# Side-chain chemistry at the surface of a DUF7668 domain

The site on this DUF7668 domain-containing protein from Rhodospirillales poses a problem of mixed chemistry. It is built largely from strands and loops in which acidic, basic and hydrophobic residues lie close together. A binder has to cover nonpolar surface while finding partners for any polar groups it shields from water, and a charge that suits one target residue may repel the next.

The target sequence: MAKATRFSLSDGERQAIADLVGVLARGAFEDLVRDGRAGRLSAAELKRVIAQYGRRLTELPGSAFDLADCYRLEDKPEKLAIDLPLWTVEDGRSDLTLSLTLQRMGSEIALRIDDLHVL

The starting design, a 92-residue minibinder: QMTVEEIIAEKAKKYGKKMKEENKEYVVSVFENEEYKLRDLGLDKFGDIYKKLAEKVAKKEVSKSDEGEEFAEYVVRLIQQEFDKEGIKVNQ

Predicted starting complex, target first:
């Protein structure tokens, strides 16, 4: 049986995720594609999912990270799996979920979107 | 501290609840993305489960009139069945 541990994100990791969500909220999807954070998603796919959800994304409140599901595998400690609900102007906390992989690379962080969907 | 099995089962329960509101194409996409994520994490056993879920949903010859509540019930049972084959109980 594979083992995983839930854990808290560091301040730097929280900031990197908050920055990415800010890019999503501004609709600057091509920036995410250009810097590799969109993963295998295109700008059009990100735009479509958010437009079809029909709400306006906001920046994350600080408390958003209390709701994140964060875990890592013990044999791959540099790779973090994160599921995070997004916030909207209309509803506050939403069921639109951002799935991320965060990879620790010494002092650097690589962050990528795995999926964006209603969960 | 939760085990990987417990985390996966909890997430599968959430998928079952959510599928009442979604169509077949969306469900297949979600399961395919979950397979990809789990394999990227090295969890091939669970990736295999989601691959099977996606394949069975995609091939389901449910009449188009069944995509509502009947389809949602099918998806919930399918999740339970495929996880049960691996000895993992998904509470619904």
């Amino acid at each position: 049986m594979a083992k995983a541990t839930r854990f808290s994100l560091s301040d730097g990791e929280r900031q990197a995720i908050a920055d990415l969500v800010g890019v999503l909220a501004r609709g600057a999807f091509e920036d995410l594609v250009r810097d590799g954070r969109a993963g295998r998603l295109s700008a059009a796919e990100l735009k479509r999912v958010i437009a079809q959800y029909g709400r306006r994304l906001t920046e994350l409140p600080g408390s958003a990270f209390d709701l994140a599901d964060c875990y890592r595998l013990e044999d791959k400690p540099e790779k973090l799996a994160i599921d995070l609900p997004l916030w909207t102007v209309e509803d506050g906390r939403s069921d639109l979920t951002l799935s991320l992989t965060l990879q620790r690379m010494g002092s650097e962080i690589a962050l990528r979107i795995d999926d964006l969907h209603v969960l | 501290q939760m085990t990987v099995e417990e985390i996966i089962a909890e997430k599968a329960k959430k998928y079952g609840k959510k599928m009442k509101e979604e169509n077949k194409e969306y469900v297949v996409s979600v399961f395919e993305n979950e397979e990809y994520k789990l394999r990227d994490l090295g969890l091939d056993k669970f990736g295999d489960i989601y691959k099977k879920l996606a394949e069975k949903v995609a091939k389901k010859e449910v009449s188009k009139s069944d995509e509502g509540e009947e389809f949602a019930e099918y998806v919930v049972r399918l999740i339970q069945q495929e996880f049960d084959k691996e000895g993992i109980k998904v509470n619904q």

All structures and binding outcomes described here come from prediction, and none from measurement. Each trial makes substitutions in the working design, the best one found up to that point, and is compared with it. Substitutions always refer to the binder. The starting design has no reliably predicted placement on the target, so it offers no contacts to reason from.

## Helices 1 and 2 and the N-terminus

Trial 1 combines K14I in helix 1 with Y26F in helix 2, and is predicted to be deleterious. One substitution exchanges a flexible cation for a branched hydrocarbon, while the other keeps an aromatic ring but removes its hydroxyl. The binder's placement remains uncertain, so the loss cannot be traced to a contact.

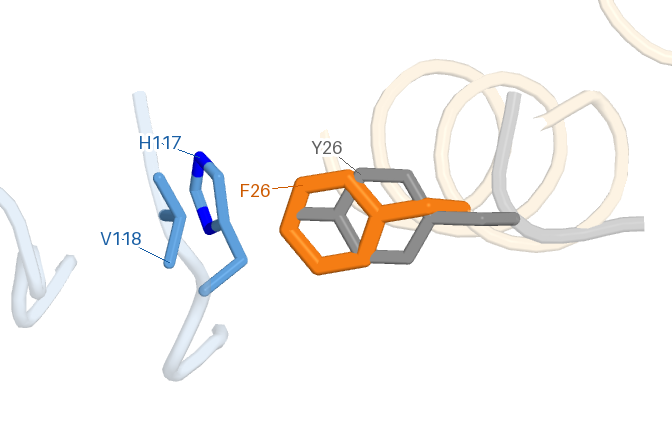
Y26F with target H117 and V118; in the close-ups the old side chain is gray, the new one orange and the target's residues blue. Only one of the repeated predictions is pictured each time, with dashes for its possible hydrogen bonds; a bond that most other predictions lack is treated as absent in the text.

In trial 2, Y26P and D40L, both in helix 2, give a predicted loss. Proline lacks the amide hydrogen that helical hydrogen bonding requires, and leucine removes a negative charge. Either could matter, but the model settles on no arrangement that would distinguish them.

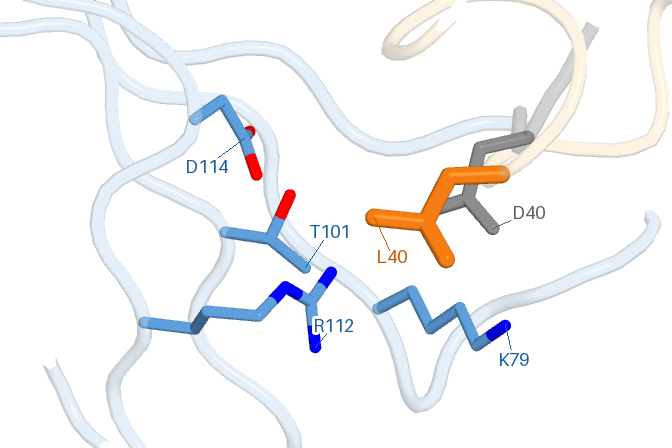
D40L with target K79, T101, R112 and D114.

Trial 3 pairs K11Y in helix 1 with Y26L, and the variant comes out behind in the prediction, again without a dependable placement. Every replacement of binder Y26 has accompanied a loss, though always alongside another substitution, so the tyrosine's own contribution is unresolved.

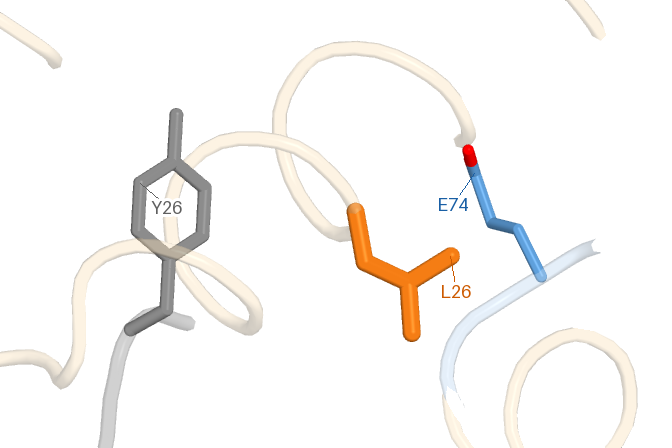
Y26L with target E74, the old binder superimposed on the new pose.

Y36N, alone in trial 4, weakens the modelled interaction. A large ring in helix 2 gives way to a short amide that is generally less suited to helices, and no defined interface appears.

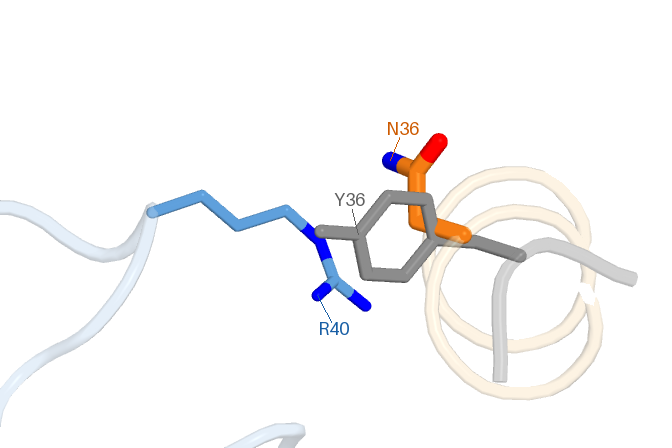
Y36N with target R40.

Trial 5 tests I7F in helix 1, which is predicted to be deleterious. The position stays hydrophobic but becomes larger and flatter. With the binder still unplaced, there is no telling whether the ring fits poorly against the target or within the binder itself.

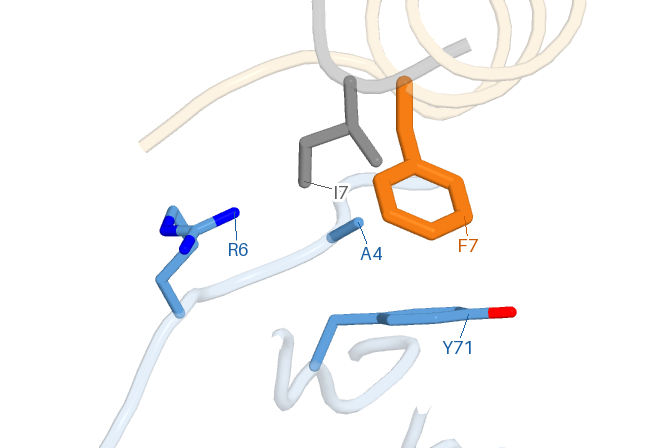
I7F with target A4, R6 and Y71.

Trial 6 introduces Q1W at the N-terminus and K18M in helix 1, for a predicted loss. Both make polar positions more hydrophobic, yet the added nonpolar surface does not settle the binder on any one site.

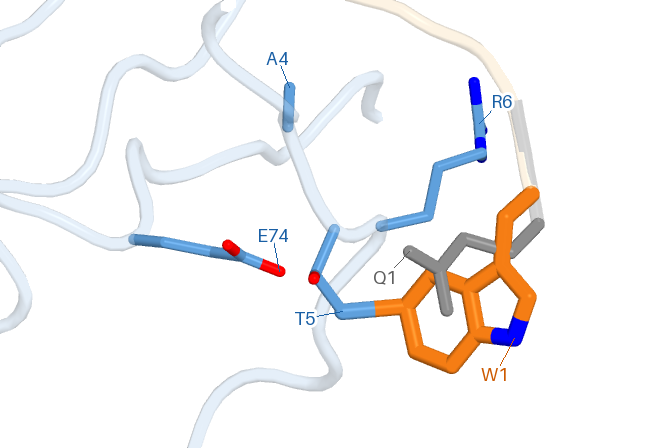
Q1W with target A4, T5, R6 and E74.

## The end of helix 2 and the adjoining loop

With L43H in trial 7, the modelled interaction gets weaker. This position lies in the loop after helix 2, where the substitution puts a polar ring in place of an aliphatic side chain. No trustworthy contacts emerge to explain the result.

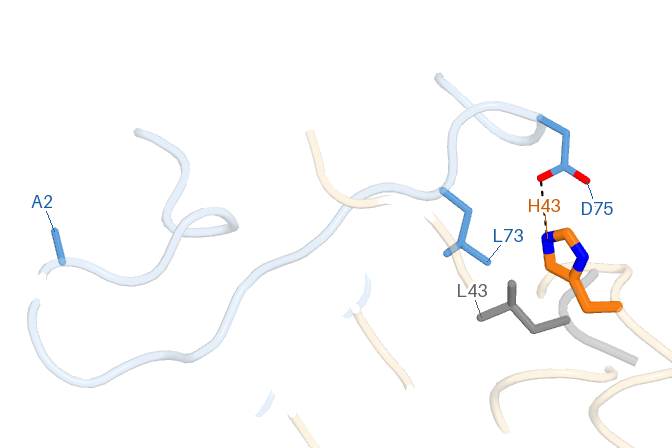
L43H with target A2, L73 and D75.

Trial 8 makes the more conservative L43I, and it too comes out behind in the prediction. Isoleucine matches leucine in size and hydrophobicity, so polarity alone cannot explain both results at this position. Comparisons between such uncertain complexes warrant caution.

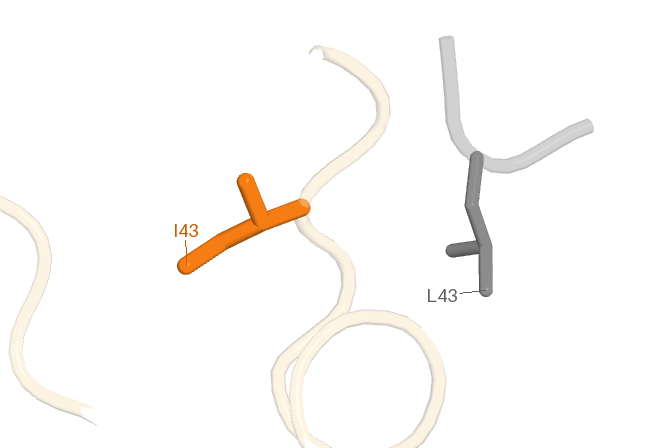
L43I, with the old binder superimposed on the new pose and no target residue near enough to draw.

In trial 9, K18I and D40E are together predicted to be deleterious. The first removes a cation from helix 1, and the second extends an acid in helix 2 by one methylene. The binding geometry stays undefined.

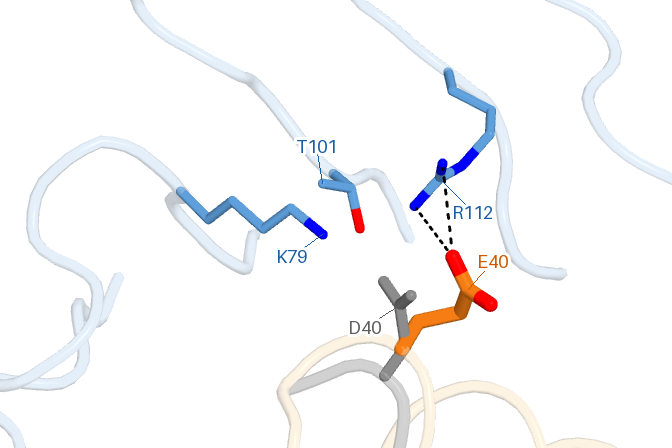
D40E with target K79, T101 and R112.

## The N-terminal loop and helix 2

Trial 10, M2Q, gives a predicted loss. Glutamine has roughly the length of methionine but brings a polar amide to the N-terminal loop. The model again cannot place the binder with confidence.

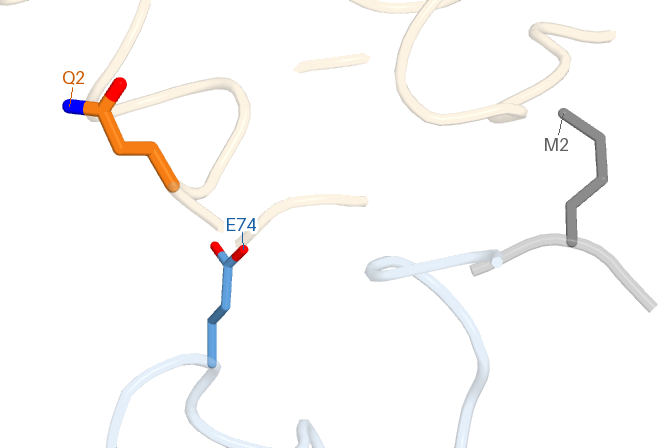
M2Q with target E74, the old binder superimposed on the new pose.

Trial 11 combines Y36F with L43S, and the modelled interaction weakens. Helix 2 loses a hydroxyl while the following loop trades a hydrophobic side chain for a small polar one, and there are no reliable contacts to account for the effect. The starting sequence remains the working design.

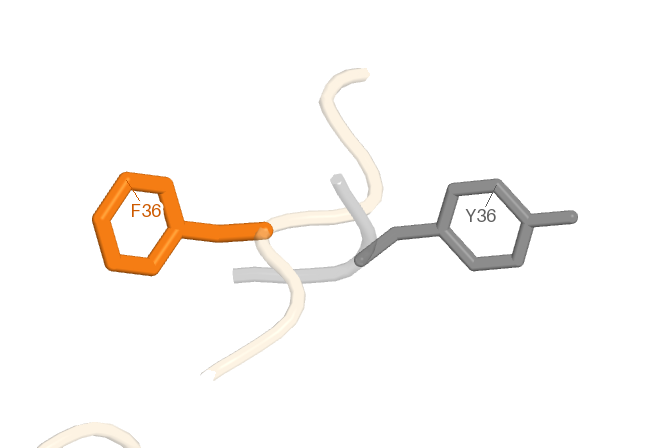
Y36F, with the old binder superimposed on the new pose and no target residue near enough to draw.

In trial 12, K37R in helix 2 produces a large predicted gain. The binder now takes up a well-defined position. Its R37 forms salt bridges with target D83 and D114, donates hydrogen bonds to the backbone of target I82 and L100, and rests against target S99 and D114.

Lysine and arginine carry the same charge, so the likely explanation is geometric. Lysine ends in a single ammonium group, whereas arginine's flat guanidinium spreads its donors over a wider span and can engage carboxylates and backbone carbonyls at once. That suits a spot where acidic side chains and backbone from the target's strands come together. Because the substitution is made alone, the gain can be assigned to it, and K37R enters the working design.

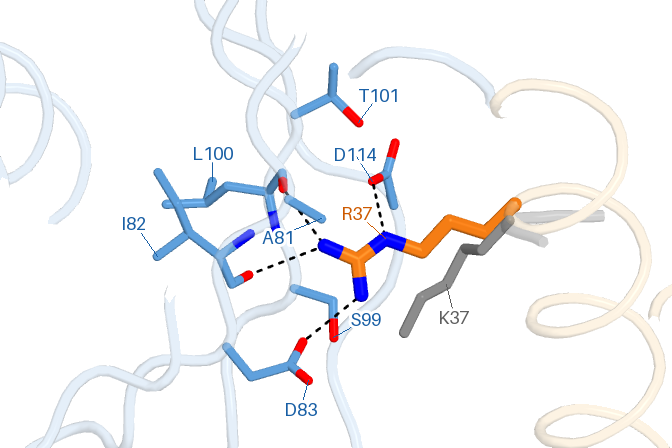
K37R with target A81, I82, D83, S99, L100, T101 and D114.

Trial 13 makes M2E, and the predicted loss is large. In the working design, binder M2 shares a backbone-to-backbone hydrogen bond with target A4 and lies against target R6. With glutamate there, the whole binder loses its defined placement. Glutamate could make the same backbone bond and might even be expected to attract the arginine, so the contacts do not fully explain this. One inference, consistent with M2Q, is that the position favors a nonpolar side chain.

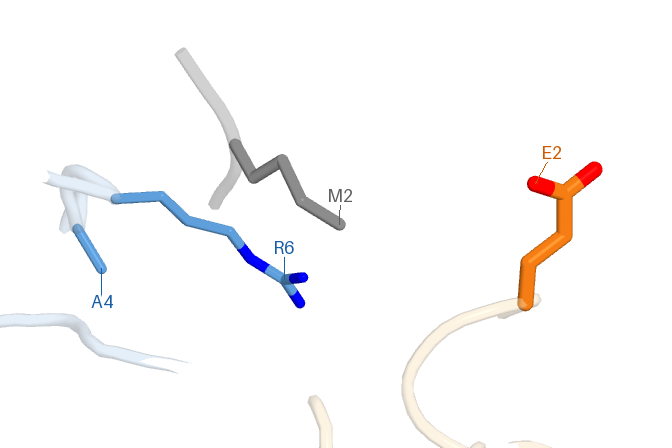
M2E with target A4 and R6, the variant superimposed on the earlier design's pose.

Q1N and E22K, combined in trial 14, come out behind in the prediction. Binder Q1 lies against target K3 and hydrogen bonds to target E74, whereas the shorter asparagine gives up both and only grazes target T5 and R6. In the loop between helices 1 and 2, position 22 touches target V118 with either charge, although binder M19 loses its own contact with that valine. The loss could arise at either place, and neither substitution is kept.

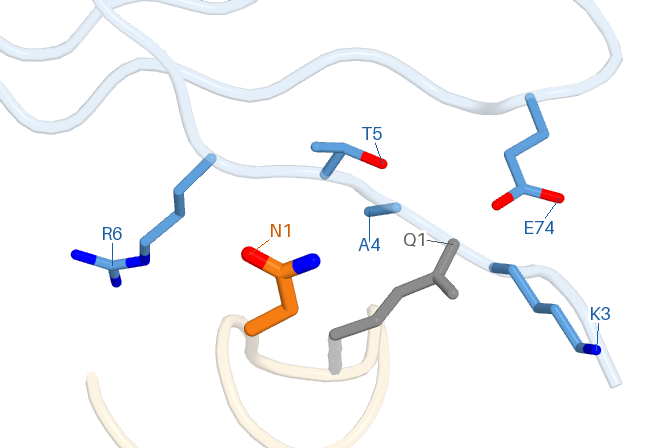
Q1N with target K3, A4, T5, R6 and E74.

## Along helix 2 and elsewhere on the binder

Trial 15 pairs S29R in helix 2 with K59E in helix 3, and is predicted to be beneficial. Binder S29 has no persistent contact with the target. The much longer arginine reaches target D115 for a salt bridge and hydrogen bonds to the backbone of target L116, at the price of approaching the like-charged target R48. Elsewhere, binder K18 comes to rest on target V118, and binder L41 loses its contact with target K79.

Position 59 makes no lasting contact as lysine or glutamate, so R29 is the more plausible source of the gain. As at position 37, an arginine engages an acid and the backbone together. No variant separates the two substitutions, however, and both pass into the working design.

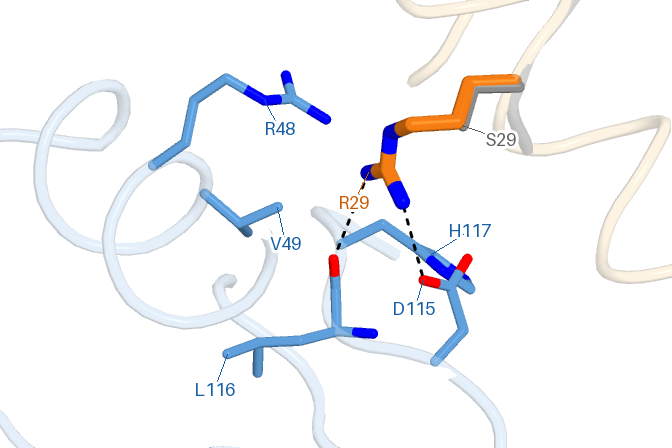
S29R with target R48, V49, D115, L116 and H117.

In trial 16, Y36N and L41F, both in helix 2, make the modelled interaction stronger. Binder L41 only skims target Y71, L73, K76 and A81. Phenylalanine sits against target L73, K79, L80, A81 and T101, with a backbone hydrogen bond to target K76. Its broad ring appears to cover a largely nonpolar patch that leucine hardly reaches. Position 36 lies against target R40 both before and after.

The nearby polar contacts also rearrange. Binder D40 gains a salt bridge with target R40, loses one with target K79 and comes near the like-charged target D114, while binder N33 loses its hydrogen bond to target R40. The new packing points to F41 as the main contributor, but this is an inference: Y36N was tested alone only in the unplaced starting design, where it was a predicted loss. Both substitutions are carried forward.

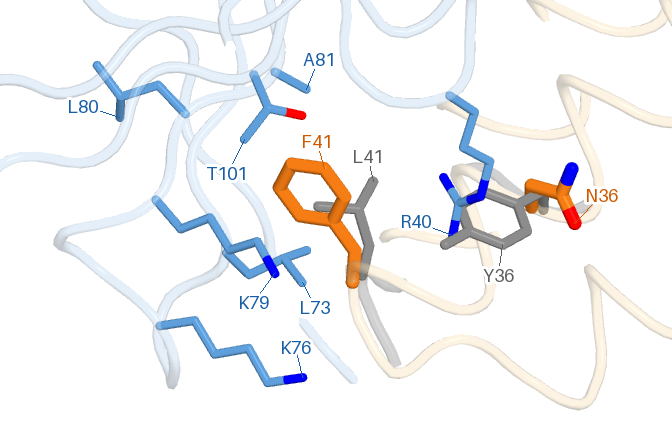
L41F and Y36N with target R40, L73, K76, K79, L80, A81 and T101.

Trial 17 combines E5L in helix 1 with D40Q in helix 2, and is predicted to be strongly deleterious. Binder E5 has no regular target contact, but binder D40 forms salt bridges with target R40 and R112 and a backbone hydrogen bond to target K79. After the substitutions, the binder can no longer be placed reliably. Neutral glutamine would relieve repulsion from target D114 but cannot form salt bridges, which suggests that the attraction matters more. An indirect effect of E5L cannot be excluded.

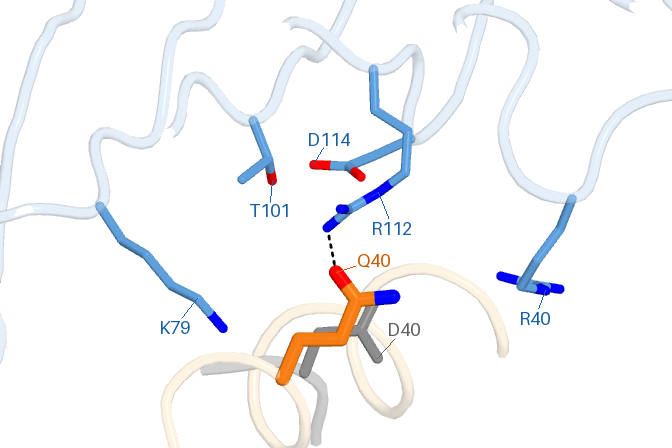
D40Q with target R40, K79, T101, R112 and D114.

Q1D and N36K in trial 18 give a predicted loss. Binder Q1 rests against target K3, while aspartate, like asparagine before it, loses that contact and merely brushes target T5. Binder K36 still lies against target R40, but now sets a cation beside a cation. Shorter reach and charge repulsion are both plausible causes, and the working design is unchanged.

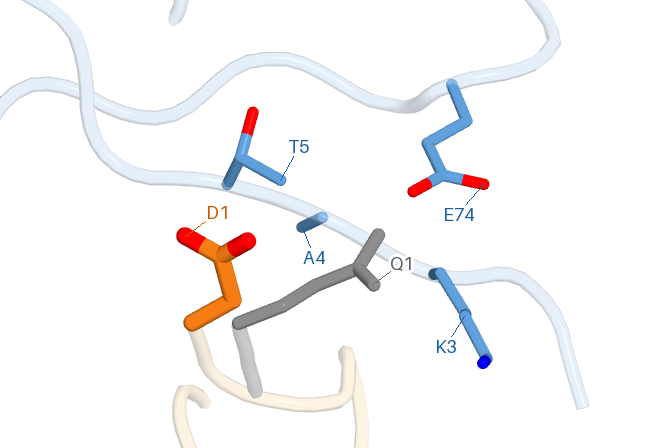
Q1D with target K3, A4, T5 and E74.

## The assembled interface

The best design overall is that of trial 16, carrying S29R, Y36N, K37R, L41F and K59E. It comes out far ahead of the start in the prediction, and its interface is modelled with confidence.

Its sequence: QMTVEEIIAEKAKKYGKKMKEENKEYVVRVFENEENRLRDFGLDKFGDIYKKLAEKVAEKEVSKSDEGEEFAEYVVRLIQQEFDKEGIKVNQ

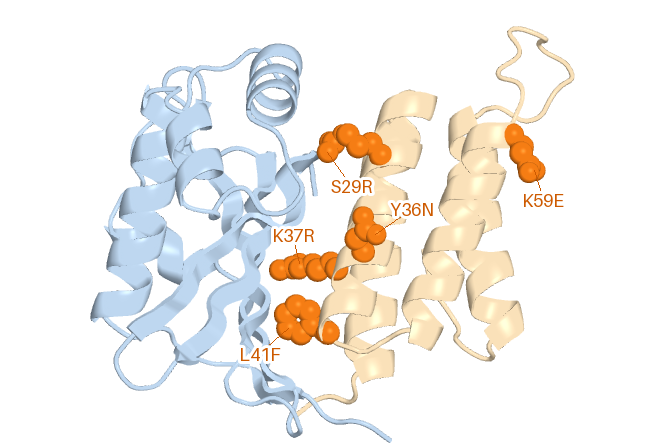
The whole final complex, with the target in pale blue, the binder in pale orange and the side chains that differ from the start as orange spheres.

The predictions favor a binder that presents helix 2 to the target's strands. The clearest preference is for arginine over lysine at binder position 37, joining target D83 and D114 to nearby backbone. With less certainty, since these positions were changed in pairs, they favor arginine at 29 for target D115, an acid at 40 for target R40 and R112, and an aromatic ring at 41 for the patch around target L73 and A81.

Unchanged residues complete the modelled interface, though their individual contributions are untested. Binder K11, K14 and K18 pair with target D83, D69 and D95, respectively. Binder Y15, M19, Y26 and V30 cover the target's C-terminal H117, V118 and L119, with the tyrosines adding hydrogen bonds. At the binder's N-terminus, M2 and V4 pair backbone to backbone with target A4 and A2, and the predictions favor keeping methionine at position 2.

They argue most directly against an acid at binder position 2, and more tentatively against neutralizing position 40, shortening Q1 or placing a cation at 36 beside target R40. In these models, the target favors side chains whose reach and hydrogen-bonding geometry match the surface as well as their charge does.